Side-chain replacements in a minibinder against a SET domain-containing protein

The target was a SET domain-containing protein with this sequence: MVSTLEEIGEVMHGLVQCAKVFVATSSDKGVGVFAACDMNEGEIVERGIVRRLPATFDGNASPYVFTWSEDRTVWAIGSGCSTFYNCSETPNAKMRRDFENDTFEITALRPISKGEELTHVYKSLQWRGCFADLR

The starting minibinder had this sequence: MDQEVFEKLLERLKKAPEDEAFVIFRELSQRAVQAVDEEAKRRVIEVFRKKSDSEFAKFAIEVFEREFEIMKARQ

Backbone model:
Amino acid sequence: MVSTLEEIGEVMHGLVQCAKVFVATSSDKGVGVFAACDMNEGEIVERGIVRRLPATFDGNASPYVFTWSEDRTVWAIGSGCSTFYNCSETPNAKMRRDFENDTFEITALRPISKGEELTHVYKSLQWRGCFADLR
Amino acid sequence: MDQEVFEKLLERLKKAPEDEAFVIFRELSQRAVQAVDEEAKRRVIEVFRKKSDSEFAKFAIEVFEREFEIMKARQ
Repeated sequence: MVSTLEEIGEVMHGLVQCAKVFVATSSDKGVGVFAACDMNEGEIVERGIVRRLPATFDGNASPYVFTWSEDRTVWAIGSGCSTFYNCSETPNAKMRRDFENDTFEITALRPISKGEELTHVYKSLQWRGCFADLR
Repeated sequence: MDQEVFEKLLERLKKAPEDEAFVIFRELSQRAVQAVDEEAKRRVIEVFRKKSDSEFAKFAIEVFEREFEIMKARQ
């Protein structure tokens, strides 16, 4: 009976899992994503989905979309906290994208403490001119 | 879900300029999704639609609705 409601809930979490982080706004630095609980190295920080945008959408007009194809011709909006992670040269998290299933997964690169900001590689999925040099 | 914090964020969304509104919307939507709270979802969408009728806002609401339905299916 350890195949409990909790285990069933985890199986159904396959597409969306976003309880471990939250978006917060700040007057000084804008927006970031922060840990709601302690996490171990390798732990899933967030899983989510994306919605591909039509070809007529100008993704350069919005800071909250990211590219969603190898050739960067497709834009998408993601669920949860997906577009709000700040970049760092010493990141504590990593994003993996599944272009086939339109999902993403973020994993912890080291132990994360509750309240700590989550950052990922400077070459994030958010393609903006100011980040292009760091890819 | 901490209802007092949710209500304060919702009031902030109502007053926020458009460039801040999406961030507050995502904070609210995350709370509604985690609580699987149908009324919270409805209220957040209602307020956000009044802030923006852009193509971006429509797709953002669509993602929120799908995100919510996925979480609801777990219940």

All structures and effects on binding described here came from a structure prediction model, so they are presumably reasonable guesses, but none was measured.

The first mutant carried the binder replacements E27Y and F59M, and it was predicted to be strongly deleterious relative to the parent sequence, meaning the best design so far. Binder E27, on helix 2, had rested against target V23, while binder F59, on helix 4, had lain against target R51, L53 and P54. The mutant could not be placed reliably on the target. A flexible methionine may have been a poor substitute for a flat ring, but the tyrosine could also have been responsible.

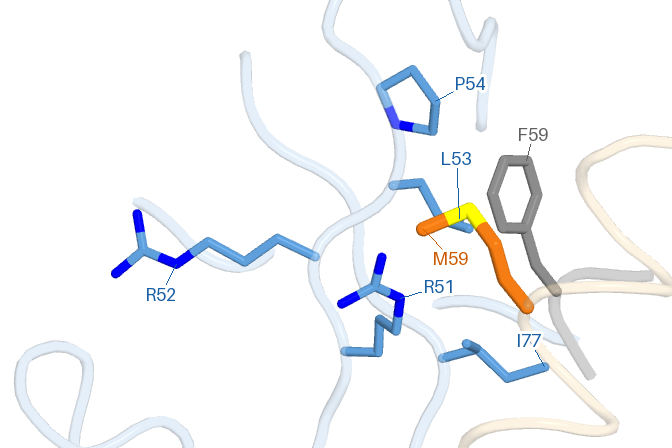
Binder F59M is shown with target R51, R52, L53, P54 and I77, with the old side chain gray, the new one orange and the target residues blue. These views use one predicted model apiece and draw its polar contacts as dashes; the text follows the consensus of the predictions, so the two can differ.

Pairing E27Y with F59L was also predicted to be strongly deleterious, and the starting design was kept. Again the binder's position was uncertain. Leucine preserved hydrophobicity but lacked the broad aromatic face that can lie against arginine and proline. Because both mutants contained E27Y, neither showed whether losing that face was the cause.

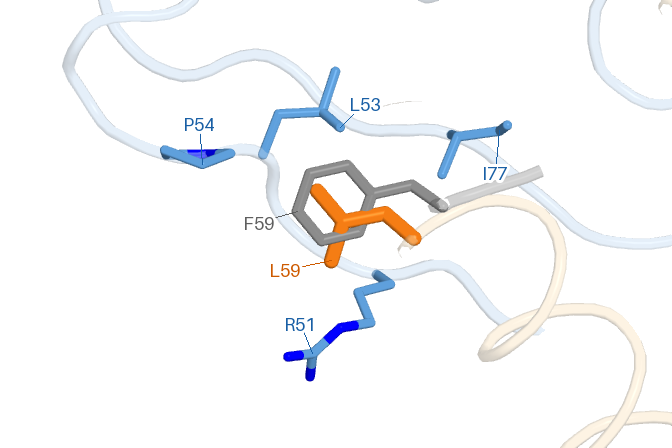
Binder F59L is shown beside target R51, L53, P54 and I77.

For A60L with I70L, the predicted effect was strongly deleterious. Binder A60 had only grazed target I77, and binder I70 had sat against target V16 and I49. No dependable arrangement emerged for the mutant, which was set aside. Extra bulk at position 60 or altered branching at position 70 might have disturbed the fit, even though both side chains stayed hydrophobic.

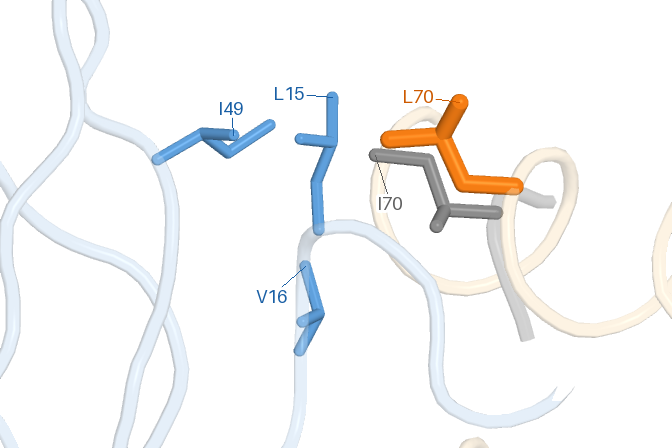
Binder I70L appears with target L15, V16 and I49.

The combination of V23W and F56Y was predicted to be neutral. Binder V23 had touched target T25, V31 and Y64; tryptophan kept T25 and V31, left Y64 and reached target V23 and F84. Binder Y56 met the same hydrophobic patch as F56, formed by target F57, Y64, V65 and I77. Meanwhile, binder E27, Q30 and Q34 each lost some packing, perhaps offsetting the wider reach of the tryptophan. The parent sequence stayed as it was.

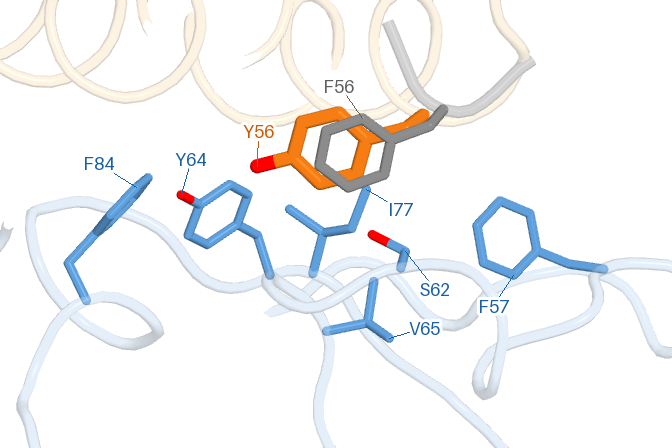
Binder F56Y is shown among target F57, S62, Y64, V65, I77 and F84.

The mutant with F56H and I70T was predicted to be strongly deleterious and was dropped. Both replacements put more polar side chains where the binder had met hydrophobic surface, around target F57 and V65 for position 56 and target V16 and I49 for position 70. Burying polar groups without hydrogen-bond partners is costly, a plausible explanation, although there was no trustworthy complex to inspect.

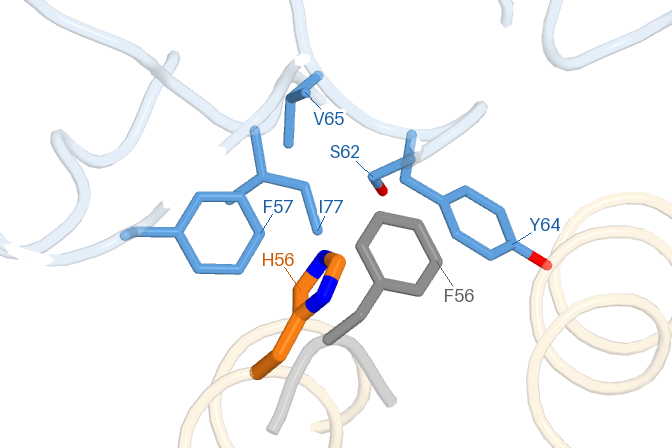
Binder F56H is drawn with target F57, S62, Y64, V65 and I77.

Together, F56P and E62N gave a strongly deleterious prediction, leaving the parent sequence unchanged. The binder found no clear placement. Proline lacks the backbone hydrogen-bond donor and may have distorted helix 4 while also removing the ring from the hydrophobic patch. Uncharged asparagine could not preserve the salt bridge between binder E62 and target R51. Either loss might have mattered.

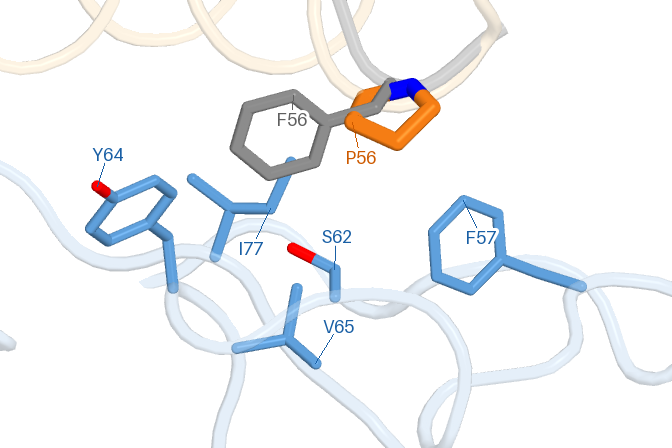
Binder F56P, overlaid on the parent sequence's pose, is shown with target F57, S62, Y64, V65 and I77.

The replacements F56L and V63L were predicted to be beneficial, and this mutant became the parent sequence. Binder L56 retained target F57, V65 and I77 and exchanged Y64 for L53. Binder V63 had touched target R51, I77 and S79, and the longer leucine added I49, V50 and G78. Helix 4 may have fitted these target strands better with its bulk redistributed, though neither replacement could be credited alone.

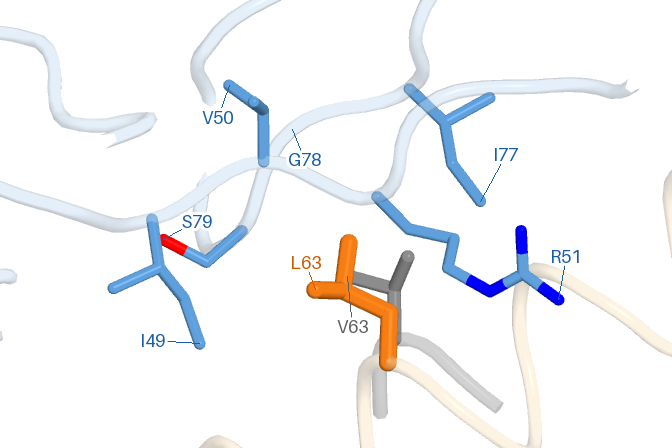
Binder V63L is shown against target I49, V50, R51, I77, G78 and S79.

Next came L63V with R74Q, a pair predicted to be beneficial. Restoring valine narrowed the contacts of binder position 63 to target R51, G78 and S79. Binder R74 had hydrogen-bonded to target H13 and the V16 backbone, whereas glutamine lay against target M12 and bonded to the backbone of L15 and V16. Binder E67 also gained contact with target V16. The shorter amide may have suited this loop well enough to outweigh any cost at position 63. Both replacements were carried forward.

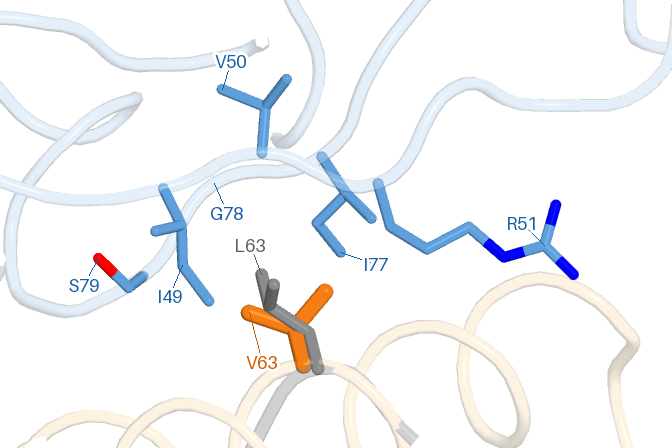
Binder L63V appears beside target I49, V50, R51, I77, G78 and S79.

On helix 2, R26N and E27Q had a beneficial predicted effect and entered the parent sequence. Binder N26 kept the arginine's hydrogen bond to the target G80 backbone and its contact with F84, but gave up G78 and S79. Binder E27 had touched target V23 and bonded to the T25 backbone; Q27 bonded to the target V23 backbone instead. Among other shifts, binder Q30 gained target G80 but lost its bond to C18, and binder E55 reached target F57. The contacts gave no obvious explanation, although neutral amides are generally easier to bury than charges.

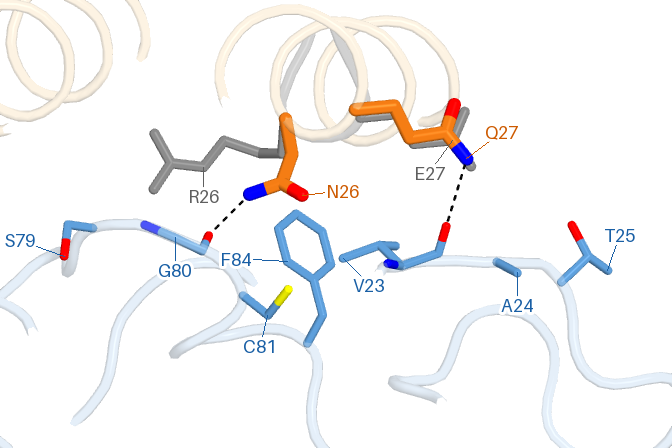
Binder R26N and E27Q are shown with target V23, A24, T25, S79, G80, C81 and F84.

A mutant combining E55V and E67D was predicted to be deleterious and was not kept. Binder position 55 moved from target F57 to P54. Binder E67 had touched target V16 and S79 and hydrogen-bonded to the G80 backbone, but aspartate retained only S79. Since the charge was unchanged, the shorter side chain probably could not reach as far, though the valine may have shared in the cost.

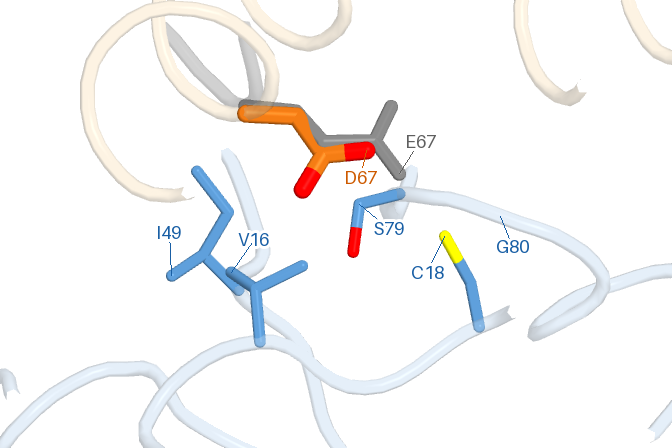
Binder E67D is drawn near target V16, C18, I49, S79 and G80.

With Q34W and F59I, the prediction was deleterious, so the parent sequence stood. Binder Q34 had bonded to the target C18 backbone and touched C18 and A19, while tryptophan kept only A19. Binder I59 still met target R51 and L53 but no longer covered P54. Binder Q30 regained bonds to the backbone of target C18 and V21, apparently without making up for the losses.

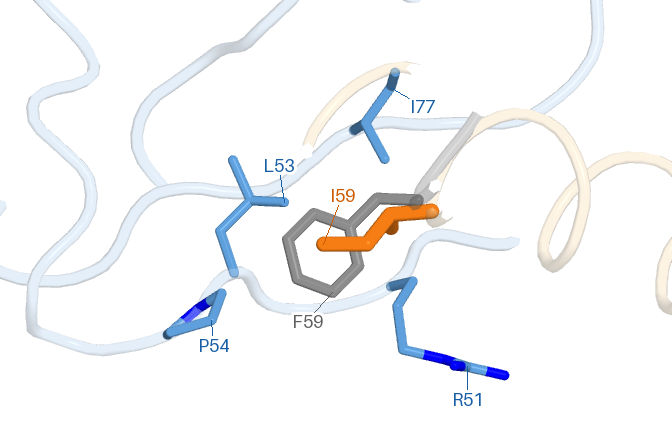
Binder F59I is shown with target R51, L53, P54 and I77.

Introducing L56F and V63L was predicted to be neutral. Binder F56 contacted target F57, Y64, V65 and I77, just as leucine did in the parent sequence at this stage. Binder L63 again extended to target I49 and V50, and binder F22 gained target I77 and F84. Broader contact thus brought no clear advantage, suggesting that these positions tolerated more than one hydrophobic pairing. L56 and V63 were retained.

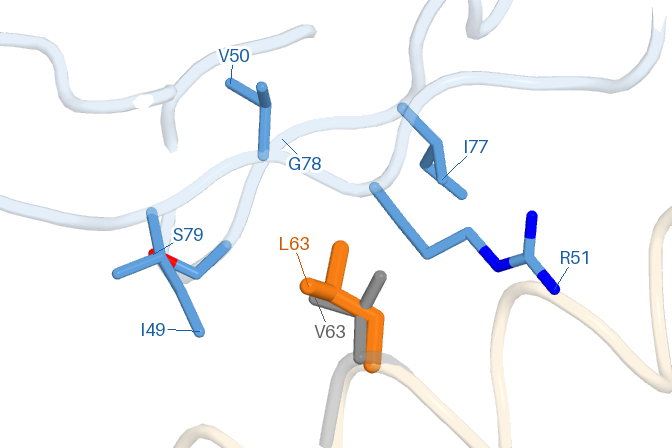
Binder V63L is drawn among target I49, V50, R51, I77, G78 and S79.

The pair F22Y and Q74Y was predicted to be deleterious and was left behind. Binder Y22 kept target Y64 and added I77 and F84. Binder Y74 touched target G9, M12 and H13 and bonded to their backbone, giving up the glutamine's bonds to target L15 and V16. Those original bonds may have been more valuable than the new ones, or the added hydroxyl at position 22 may have been awkward among hydrophobic neighbors.

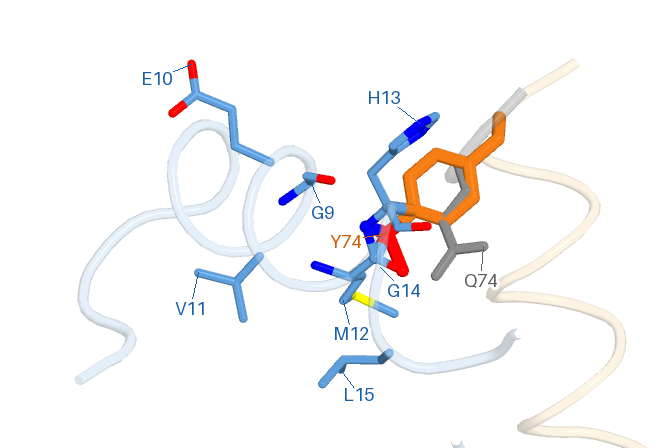
Binder Q74Y is shown along the target segment from G9 to L15.

When E55F was combined with Q74F, the predicted effect was strongly deleterious, and neither was adopted. Binder E55 had touched target F57, and binder Q74 had bonded to the backbone of target L15 and V16. The mutant's placement was too uncertain to assign contacts. A phenylalanine side chain could not have made those bonds, which possibly contributed to the decline.

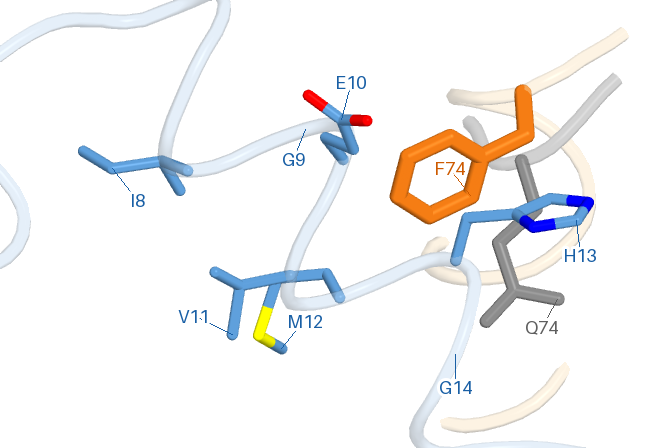
Binder Q74F appears beside the target segment from I8 to G14.

The mutant bearing F59G and E67S was predicted to be deleterious. Glycine left binder position 59 with only glancing contact with target R51, L53 and I77, and it generally destabilizes helices. Binder S67 touched target I49 instead of V16 and S79, and the bond to the G80 backbone disappeared. Both residues seemed too small to do the work of their predecessors, and the parent sequence remained.

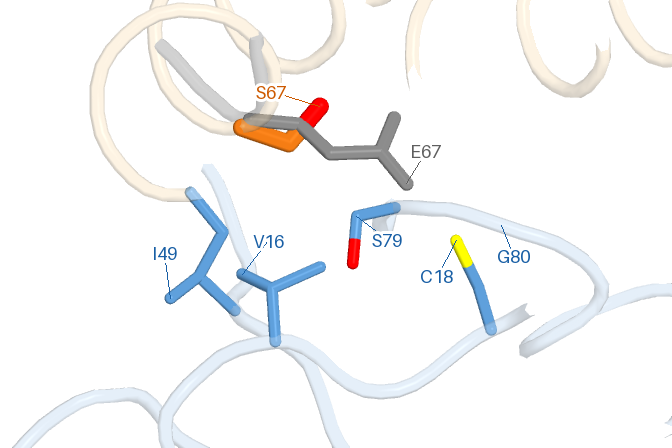
Binder E67S is shown with target V16, C18, I49, S79 and G80.

For L56S with A60Y, the prediction was deleterious. Serine largely withdrew binder position 56 from the patch of target F57, Y64, V65 and I77. Binder Y60 reached much further than alanine, touching target Y64, I77 and F84 and bonding to T83 and the Y64 backbone, while binder F22 lost target Y64. The tyrosine may have displaced a neighbor without replacing the leucine's packing. This mutant was discarded.

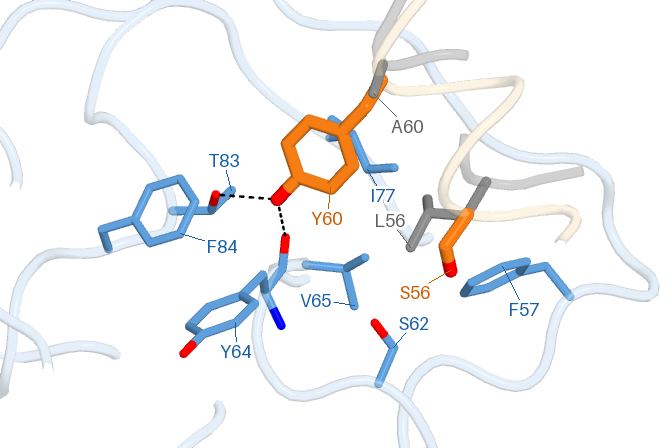
Binder L56S and A60Y are drawn with target F57, S62, Y64, V65, I77, T83 and F84.

Making E67K and Q74M together was predicted to be strongly deleterious, and the parent sequence was kept. No reliable complex was obtained. Lysine reversed the charge of the binder residue that had bonded to target G80, and methionine lacked the amide that had bonded to target L15 and V16. Losing these links to the target backbone was a reasonable, though unconfirmed, explanation.

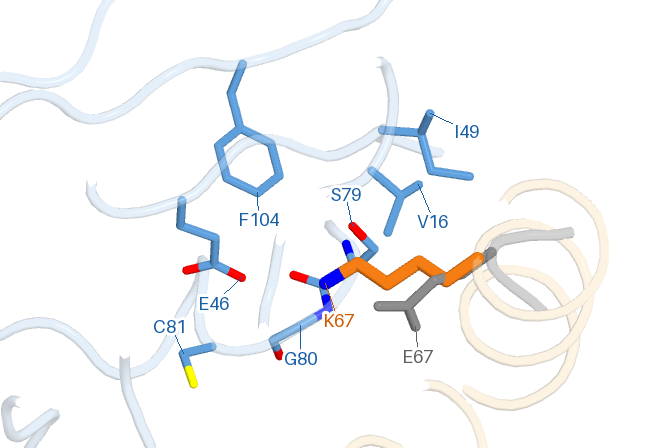
Binder E67K, overlaid on the parent sequence's pose, is shown near target V16, E46, I49, S79, G80, C81 and F104.

The replacements N26A and F59Y were predicted to be neutral and were not carried forward. Binder A26 still touched target F84 but lost the bond to G80, perhaps compensated by new bonds from binder Q30 to the backbone of target C18 and V21. Binder Y59 covered target R51, L53 and P54 as phenylalanine had, consistent with a preference for an aromatic ring there.

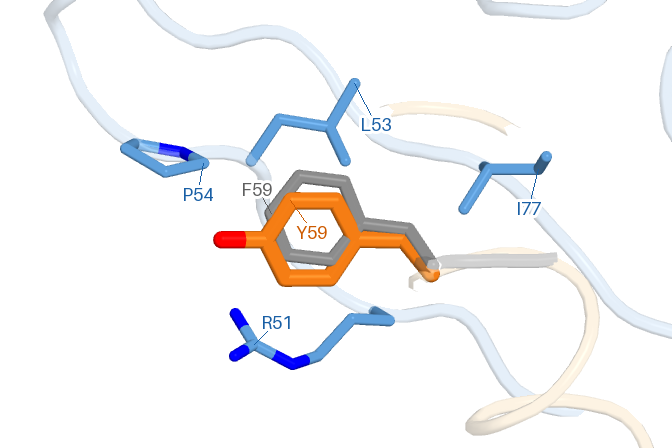
Binder F59Y is shown against target R51, L53, P54 and I77.

The best design overall carried R26N, E27Q, F56L and R74Q, which together were predicted to be strongly beneficial relative to the start. Its sequence was: MDQEVFEKLLERLKKAPEDEAFVIFNQLSQRAVQAVDEEAKRRVIEVFRKKSDSELAKFAIEVFEREFEIMKAQQ

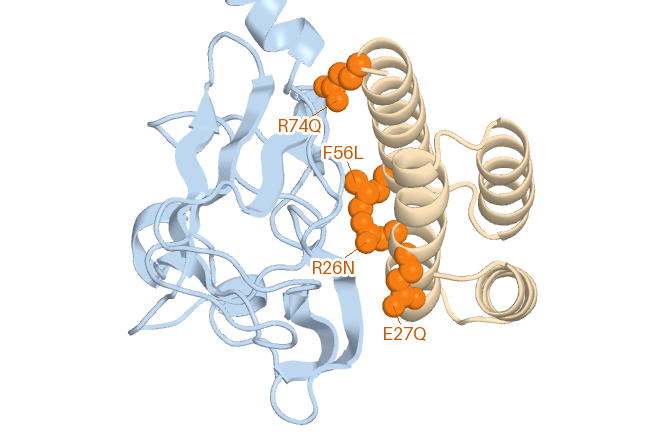
The whole final complex is shown with the target pale blue, the binder pale orange and the side chains that differ from the start as orange spheres.

For this target, the predictions favored a hydrophobic face on binder helix 4, with the caution that every mutant changed two positions at once. Position 56 suited leucine or a phenylalanine-like ring against target F57, Y64, V65 and I77. Position 59 suited phenylalanine or tyrosine over target R51, L53 and P54, and position 63 accepted valine or leucine. The best design also kept a small binder A60, the salt bridge from binder E62 to target R51, and binder I70 against target L15, V16 and I49.

Around that face, the predictions favored polar side chains able to reach the target backbone: binder E67 to target G80, and binder Q74 to target L15 and V16. On helix 2, the binder amides N26, Q27 and Q34 bonded to target G80, V23 and C18, respectively, although alanine appeared tolerable at position 26. The predictions disfavored mutants with histidine, serine or proline at binder position 56, a nonaromatic residue at 59, a bulky one at 60, a shorter or positive one at 67, leucine or threonine at 70, or an aromatic residue or methionine at 74, as well as those with tyrosine at 27 or tryptophan at 34.